The target is a MaoC/PaaZ C-terminal domain-containing protein from Bacillaceae, possibly just one domain of it: MSPTSMISHRLIFSKQDIRDYAEVSGDFNPIHLSEKDAKRMGFKACLVHGMLVMGRIGAVCRAQLGIEAFIKDYDIRFQAPVYVESPYELELEMEGHELSFHLYSKAGSSVIKGKTKINTSRMEDHHEW

The starting binder is an antibody Fv: VH: EVQLVESGGGLVQPGGSLRLSCAASGFEEDVLAMSWVRQAPGKGLEWVATIDLDEGEIYYLDSVKGRFTISRDSSKNTLYLQMNSLRAEDTAVYYCAPLEDGRFDYWGQGTLVTVSS VL: DIQMTQSPSSLSASVGDRVTITCKASQNVYYPLAWYQQKPGKAPKTLIYLSSILDTGVPSRFSGSGSGTDFTLTISSLQPEDFATYFCLQVYGFPWTFGQGTKVEIK

Here is the predicted structure of the unmutated complex.
Amino acid sequence: MSPTSMISHRLIFSKQDIRDYAEVSGDFNPIHLSEKDAKRMGFKACLVHGMLVMGRIGAVCRAQLGIEAFIKDYDIRFQAPVYVESPYELELEMEGHELSFHLYSKAGSSVIKGKTKINTSRMEDHHEW
Amino acid sequence: EVQLVESGGGLVQPGGSLRLSCAASGFEEDVLAMSWVRQAPGKGLEWVATIDLDEGEIYYLDSVKGRFTISRDSSKNTLYLQMNSLRAEDTAVYYCAPLEDGRFDYWGQGTLVTVSS
Amino acid sequence: DIQMTQSPSSLSASVGDRVTITCKASQNVYYPLAWYQQKPGKAPKTLIYLSSILDTGVPSRFSGSGSGTDFTLTISSLQPEDFATYFCLQVYGFPWTFGQGTKVEIK
């Protein structure tokens, strides 16, 4: 019996991902699309749109767990920006009816911390994480 | 430990000049941009100038453009602000601060510039 | 230039009160907005950046929200060390501009 399942998933957001999201969302802020403008604002690289990051985390959760854990009632905090073309590690942990998720940089620094409650009926095919 | 120490402030007459220095140390990574920010006595904060330490681009507040020159000595990790043609409205505490991730995360103690007859 | 207007200019509050300070931009600045705390005779200290990210070591009673033109700093339960002046800063466009400040005083 697995006590608490932990799933780790590598995330990286390509420049093409950002261009595609800008087209769909209408958010063409240069901080996401122009390295010169991002550096002018003191960032090391272009930033990923916050909503794109959240959408990708939701997609990973759905694929791994068969649930829509991010629909309504989750508590999330960004602790650092997410950079385009940089690798991140998403850790998912299921304990009872609570899904915790943490996004870490390659160096191990916490970037996003969050949790949500899920309905057991939404775990119909999987209780493993 | 990050340290920023401003110096070179003082009392000067209108039309005079001063050169401010900011000695920077303790940064673990290269700083991408350095700025001067000022605060007149009892007033709010005002951005003055920025130098990009990667490509060397320089930006000034319009009211100081042509009078102030920001520069850097990379061998000494020192930022300068040459202030010429000083006016009474330039009276302020001047801070140097690196810009990182869209904010000034470290500030020196400031150096007071007083422009008065 | 982008003007940043804070409200209120000052307020009096008691320890334990919830405090809300707003900052309004004269045009869209998207997210690169920071909040600073400054005590008399001291340099400013970062609280919030990118509108809502807490800087390292800042207590969780501080929170930031908003995007575009309307931004809010909230202190959920005011502490004695929180009596200070608060500033917002936009770094979306040059010249970078601060709000005029909000002084939070003990009642």
């Amino acid at each position: 019996m697995s006590p608490t399942s932990m799933i780790s998933h590598r995330l990286i957001f390509s420049k093409q991902d950002i261009r595609d999201y800008a087209e769909v969302s209408g958010d063409f802020n240069p901080i996401h699309l122009s390295e010169k403008d991002a550096k002018r604002m003191g960032f090391k690289a272009c930033l990923v749109h916050g909503m794109l990051v959240m959408g990708r985390i939701g997609a990973v959760c759905r694929a791994q767990l068969g649930i829509e854990a991010f629909i309504k009632d989750y508590d999330i905090r960004f602790q650092a920006p997410v950079y385009v073309e940089s690798p991140y590690e998403l850790e998912l942990e299921m304990e009872g009816h609570e899904l915790s998720f943490h996004l870490y940089s390659k160096a191990g620094s916490s970037v996003i911390k969050g949790k949500t409650k899920i309905n057991t009926s939404r775990m119909e095919d999987h209780h493993e994480w | 430990e990050v340290q920023l120490v401003e110096s070179g402030g003082g009392l000067v007459q209108p039309g005079g000049s001063l050169r401010l220095s900011c000695a920077a140390s303790g940064f673990e990574e290269d700083v991408l941009a350095m700025s001067w920010v000022r605060q007149a006595p009892g007033k709010g904060l005002e951005w003055v100038a920025t130098i990009d330490l990667d490509e060397g681009e320089i930006y000034y507040l319009d009211s100081v453009k042509g009078r102030f020159t920001i520069s850097r000595d990379s061998s000494k990790n020192t930022l300068y602000l040459q202030m010429n043609s000083l006016r009474a409205e330039d009276t302020a505490v001047y801070y140097c601060a690196p810009l990182e991730d869209g904010r000034f995360d470290y500030w020196g103690q400031g150096t007071l510039v007083t422009v008065s007859s | 230039d982008i003007q940043m207007t804070q409200s209120p200019s000052s307020l009096s509050a008691s320890v334990g009160d919830r405090v809300t300070i707003t900052c309004k931009a004269s045009q869209n600045v998207y997210y690169p907005l920071a909040w600073y705390q400054q005590k008399p005779g001291k340099a400013p200290k970062t609280l919030i950046y990118l509108s809502s990210i807490l800087d390292t070591g800042v207590p969780s009673r501080f929170s930031g929200s908003g995007s575009g033109t309307d931004f809010t700093l909230t202190i959920s339960s005011l502490q004695p060390e929180d009596f200070a002046t608060y500033f917002c800063l936009q770094v979306y466009g040059f010249p970078w501009t601060f709000g005029q400040g909000t002084k939070v005083e003990i009642k």

The site centers on target K39 to K44, where a helix gives way to a loop. Around it lie N29 to I31, L47, and a strand and loop from R77 to Y83. Binder residues are marked heavy or light and numbered sequentially along each chain, while unmarked residues are the target's. All structures and shifts in binding described here come from computation, with nothing measured. Each design is compared with the baseline, the best design up to that point.

What does light V91T do in CDR-L3? Computed binding goes up, and this design becomes the baseline. Valine only grazes M41, whereas the similarly shaped threonine hydrogen-bonds to its backbone, a likely source of the gain. Nearby, heavy G102 moves its backbone hydrogen bond from M41 to G42, and heavy Y59 gains one to R40, though heavy E57 loses its salt bridge with K36.

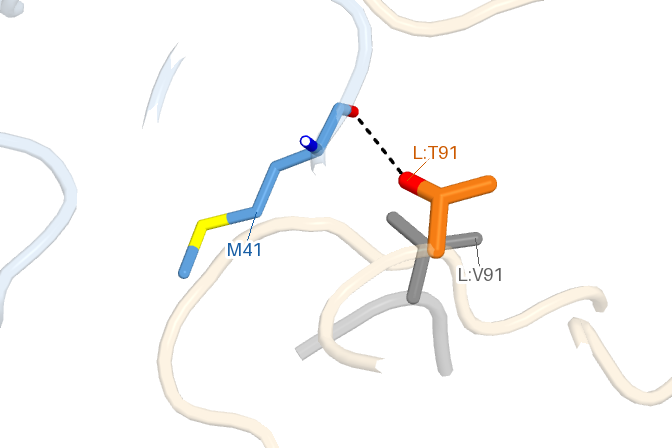
Light V91T is shown beside target M41, with the old side chain gray, the new one orange and the target blue. Here and below, any dashes link polar atoms that lie close in one sampled model; the text counts only contacts that most of the models share.

How does light P32L fare in CDR-L1? It is predicted to be harmful. Leucine lies against I31 and M41 just as proline does, so its bulk brings no new partner. Hydrogen bonds from light Y31 to D27 and heavy Y59 to R40 disappear, suggesting that the larger residue nudges its neighbors out of place.

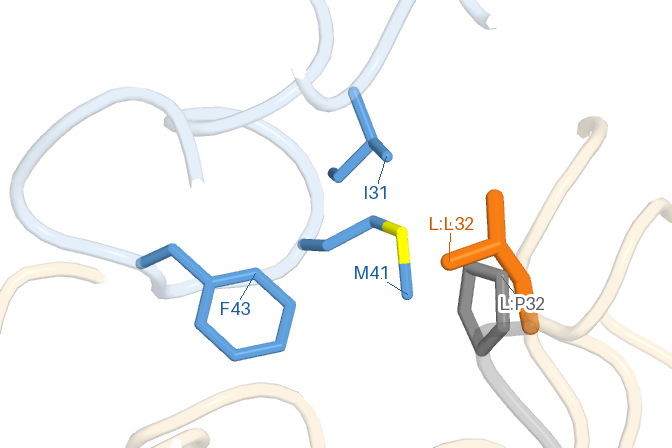
Light P32L is shown with target I31, M41 and F43.

What about light I53Y in CDR-L2? This change is computed to be unfavorable. Isoleucine rests on F78, Q79 and A80, while tyrosine trades Q79 for P81. A long, flat ring may fit this stretch less snugly than a branched aliphatic side chain.

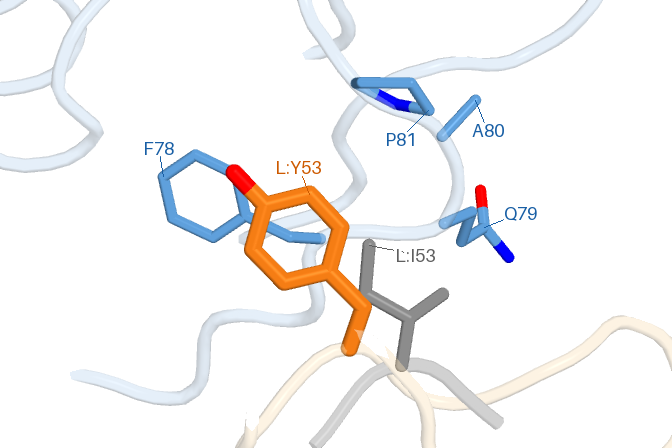
Light I53Y is shown with target F78, Q79, A80 and P81.

What follows from light Y92H in CDR-L3? Computed binding goes down sharply. Tyrosine covers M41, but histidine gives up that contact and merely brushes R40. Heavy D54 also loses a salt bridge with K39. The smaller, more polar ring is probably a poor partner for methionine's greasy side chain.

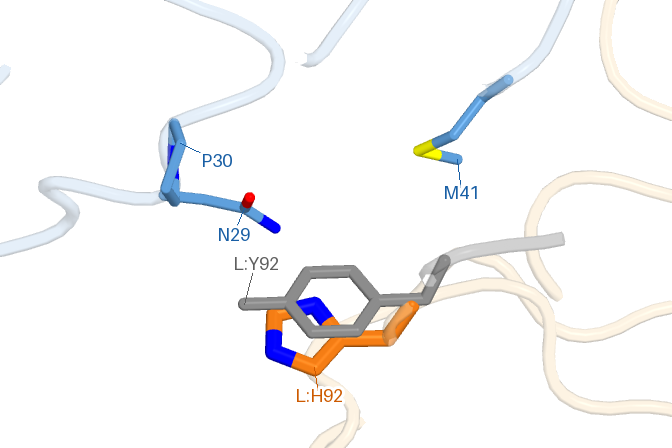
Light Y92H is shown with target N29, P30 and M41.

How does light L50W play out in CDR-L2? It is expected to hurt badly. Leucine nestles against F43, L47 and P81. With tryptophan the complex cannot be modelled reliably, so its contacts are unknown, although crowding of this hydrophobic patch is a reasonable guess.

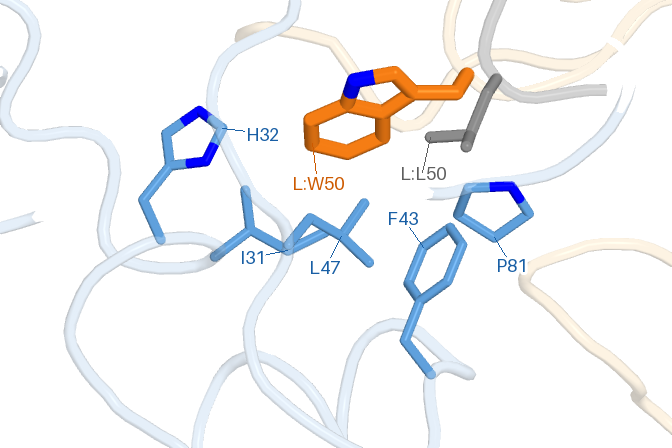
Light L50W is shown with target I31, H32, F43, L47 and P81.

What is the effect of light T91A? The change is computed to be strongly unfavorable. Alanine cannot make threonine's hydrogen bond to the M41 backbone and hardly reaches that residue. Heavy G102 also slips back from G42 to M41. With valine and alanine both trailing threonine, the hydroxyl appears to be what counts.

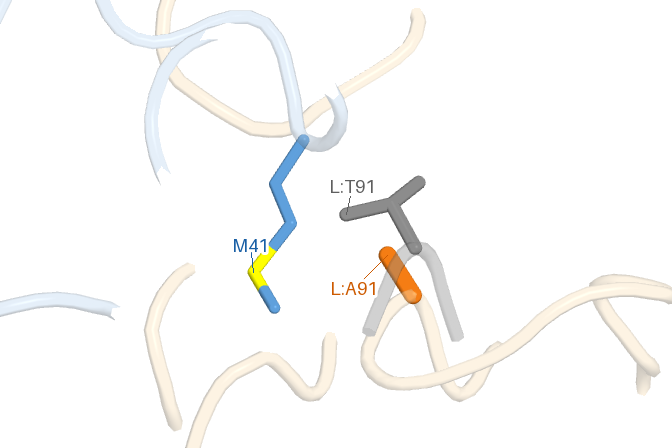
Light T91A is shown with target M41.

Does light V29I in CDR-L1 make a difference? It is predicted to be harmless but no help, so the baseline stands. Neither side chain keeps up a contact with the target, which may be why an extra carbon matters little. The hydrogen bond from heavy Y59 to R40 is lost at no evident cost.

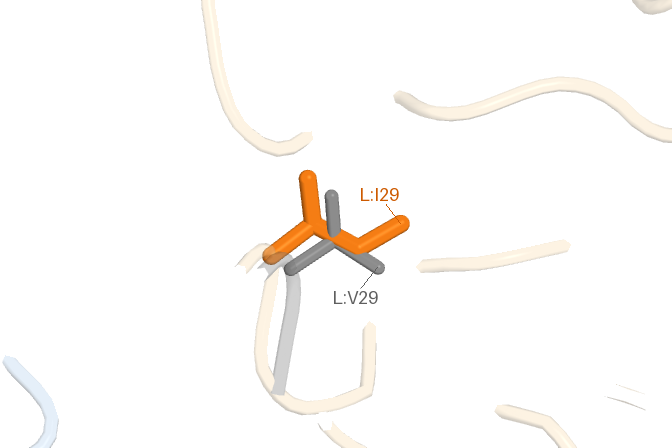
Light V29I is shown with no target residue near enough to draw.

What happens with heavy D54L in CDR-H2? Computed binding goes down. Aspartate forms a salt bridge with K39, while leucine finds no lasting partner. Losing the charge pair is the likely cause, since a hydrocarbon has nothing to offer the charged tip of a lysine.

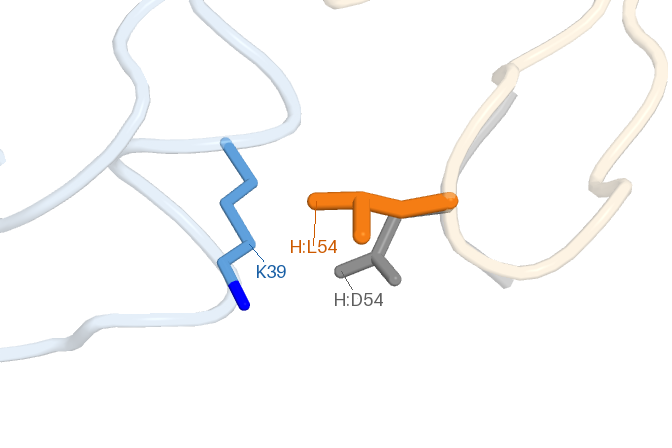
Heavy D54L is shown with target K39.

And light P32A? Computed binding stays about level, and proline remains. Alanine keeps the contact with M41 but not I31. Light Y31 loses its hold on D27 and H32, while light Y30 gains contact with P30 and light Y92 a backbone hydrogen bond to R40. These shifts may offset one another, and a small residue seems sufficient here.

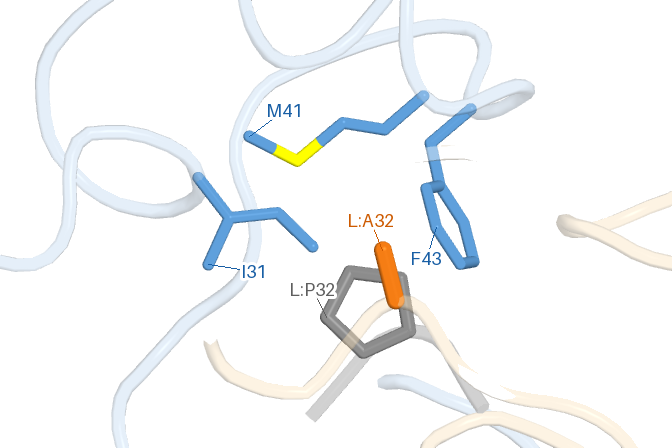
Light P32A is shown with target I31, M41 and F43.

Where does light I53V lead? It is expected to hurt. Valine still meets F78 and Q79 but, one carbon shorter than isoleucine, misses A80. Tyrosine also falls short here, so the position seems to need both isoleucine's reach and its shape.

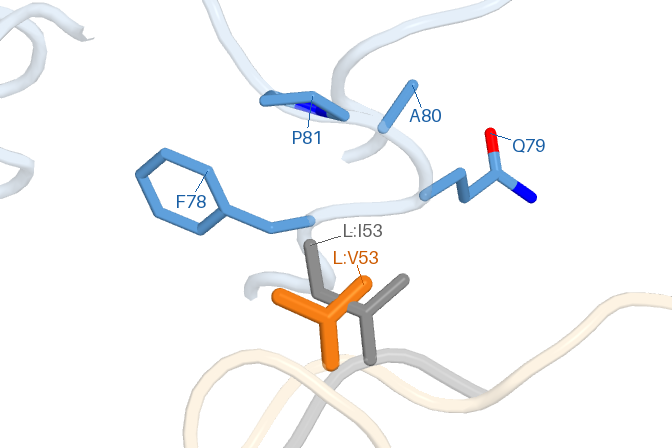
Light I53V is shown with target F78, Q79, A80 and P81.

What comes of light P32F? It is predicted to be very harmful. The ring adds N29 to proline's contacts with I31 and M41, but hydrogen bonds from heavy G102 to G42 and light Y31 to D27 are lost. Alanine is tolerated, leucine costly and phenylalanine costlier still, which points to limited room.

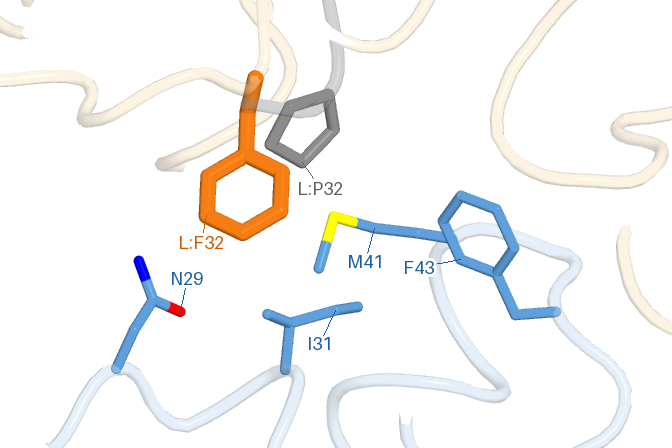
Light P32F is shown with target N29, I31, M41 and F43.

How does the interface respond to light L50F? Computed binding goes down steeply. Phenylalanine keeps leucine's contacts with F43 and L47 but loses P81, and light Y31 parts from D27 and H32. Taken with tryptophan, this suggests that the patch has trouble accommodating an aromatic ring.

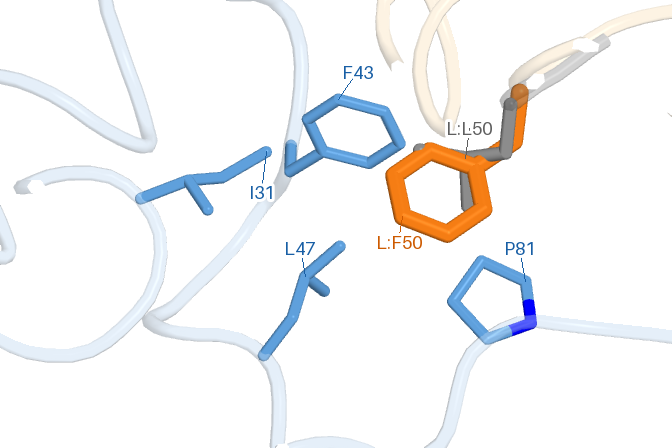
Light L50F is shown with target I31, F43, L47 and P81.

What does heavy L32V bring to CDR-H1? It is expected to help, and it joins light V91T in the baseline. Leucine touches G42, F43 and K44, and valine keeps only G42 and K44. The contacts do not explain the gain, though a shorter side chain might sit more easily against this loop.

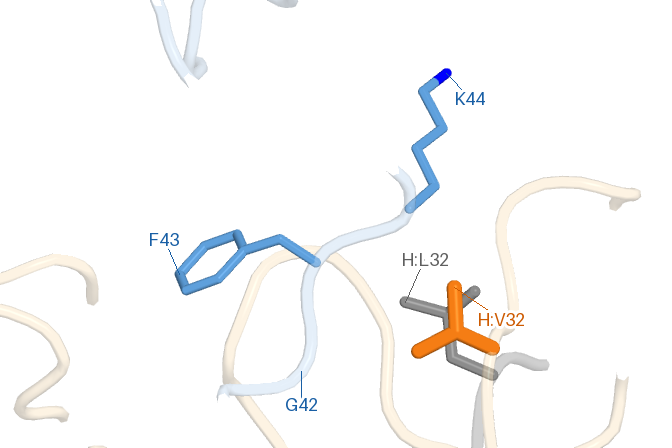
Heavy L32V is shown with target G42, F43 and K44.

Does light Y92F alter anything? The change is computed to be neutral, and tyrosine stays. Both rings lie against M41, so the hydroxyl looks dispensable. Set beside the histidine result, this implies that a large, hydrophobic ring face is the useful feature.

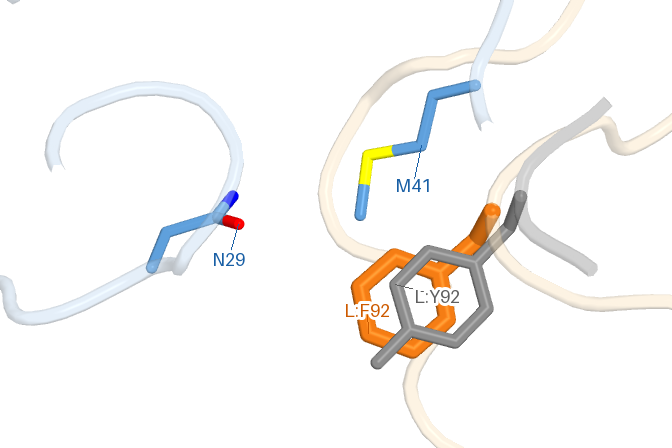
Light Y92F is shown with target N29 and M41.

What is the result of light Y31N in CDR-L1? It is predicted to be helpful and is carried forward. In the baseline, tyrosine by now only skims D27, N29, I31 and H32. Asparagine makes a hydrogen bond to N29, and neighboring light Y30 settles against P30. A well-placed amide is apparently worth more here than a loosely held ring.

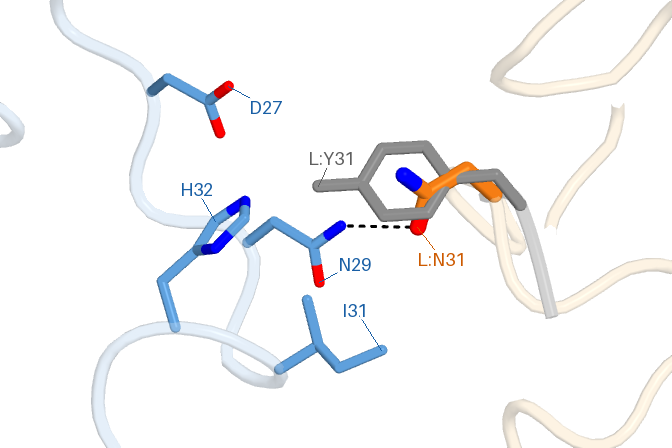
Light Y31N is shown with target D27, N29, I31 and H32.

How about heavy E100G in CDR-H3? Computed binding hardly moves, and the baseline keeps glutamate. Both residues make only glancing contact with G42, so the acidic side chain probably contributes little.

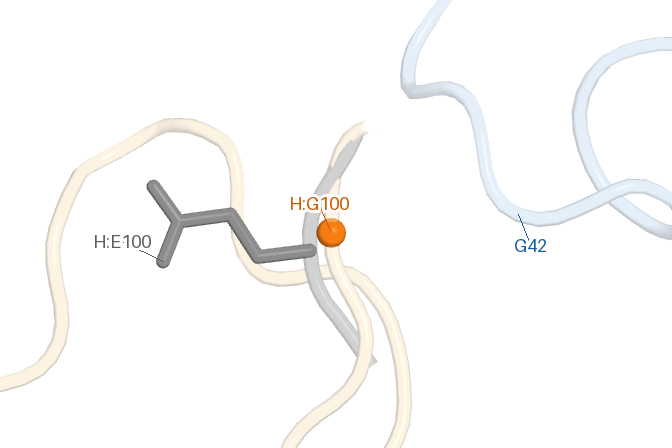
Heavy E100G is shown with target G42.

What does heavy D30A do in CDR-H1? It is predicted to be harmless, with no gain that would replace the baseline. Aspartate forms a salt bridge with K44, and alanine has no stable contact. The contacts leave open why this pair is dispensable when the one at K39 seems to matter, though a salt bridge exposed to water can be worth little.

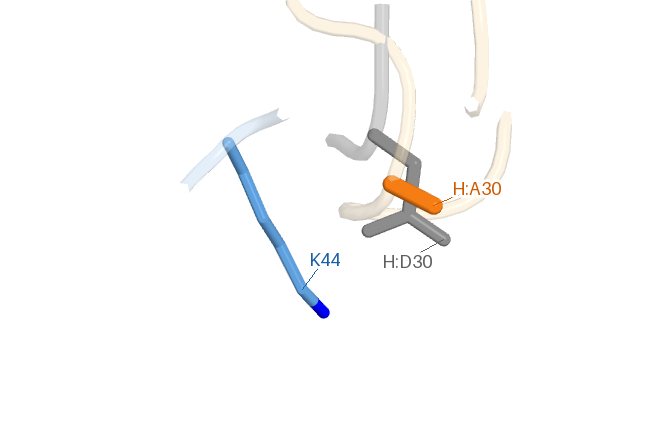
Heavy D30A is shown with target K44.

The best design overall carries heavy L32V + light Y31N + light V91T. Its predicted binding is far better than that of the starting antibody, and its interface is modelled with confidence.

Its sequence is: VH: EVQLVESGGGLVQPGGSLRLSCAASGFEEDVVAMSWVRQAPGKGLEWVATIDLDEGEIYYLDSVKGRFTISRDSSKNTLYLQMNSLRAEDTAVYYCAPLEDGRFDYWGQGTLVTVSS VL: DIQMTQSPSSLSASVGDRVTITCKASQNVYNPLAWYQQKPGKAPKTLIYLSSILDTGVPSRFSGSGSGTDFTLTISSLQPEDFATYFCLQTYGFPWTFGQGTKVEIK

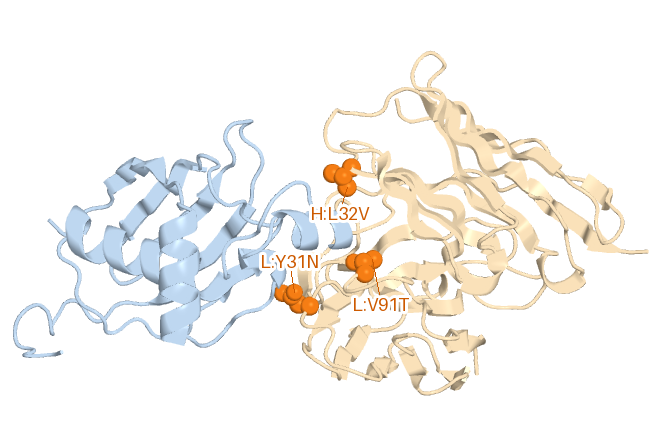
The whole final complex is shown with the target pale blue, the binder pale orange and the side chains that differ from the start as orange spheres.

The predictions favor a binder that surrounds M41: threonine at light 91 to hydrogen-bond with its backbone, tyrosine or phenylalanine at light 92 to cover its side chain, and a small proline or alanine at light 32. On the hydrophobic surfaces they favor aliphatic residues of the proper size, with leucine at light 50 against F43 and L47, isoleucine at light 53 along F78 to P81, and valine at heavy 32 beside G42 and K44. The preferred polar partners are asparagine at light 31 for N29 and aspartate at heavy 54 for K39. Heavy D101 and heavy G102 also hydrogen-bond to the G42 backbone in the model, but their importance is untested. Light 29, heavy 30 and heavy 100 each tolerate the one change tried.

The predictions weigh against bulk at light 32, aromatic rings at light 50 or light 53, a shorter side chain at light 53, histidine at light 92, and removal of the light 91 hydroxyl or the heavy 54 charge. On this target they favor close fit and well-placed polar groups over larger side chains.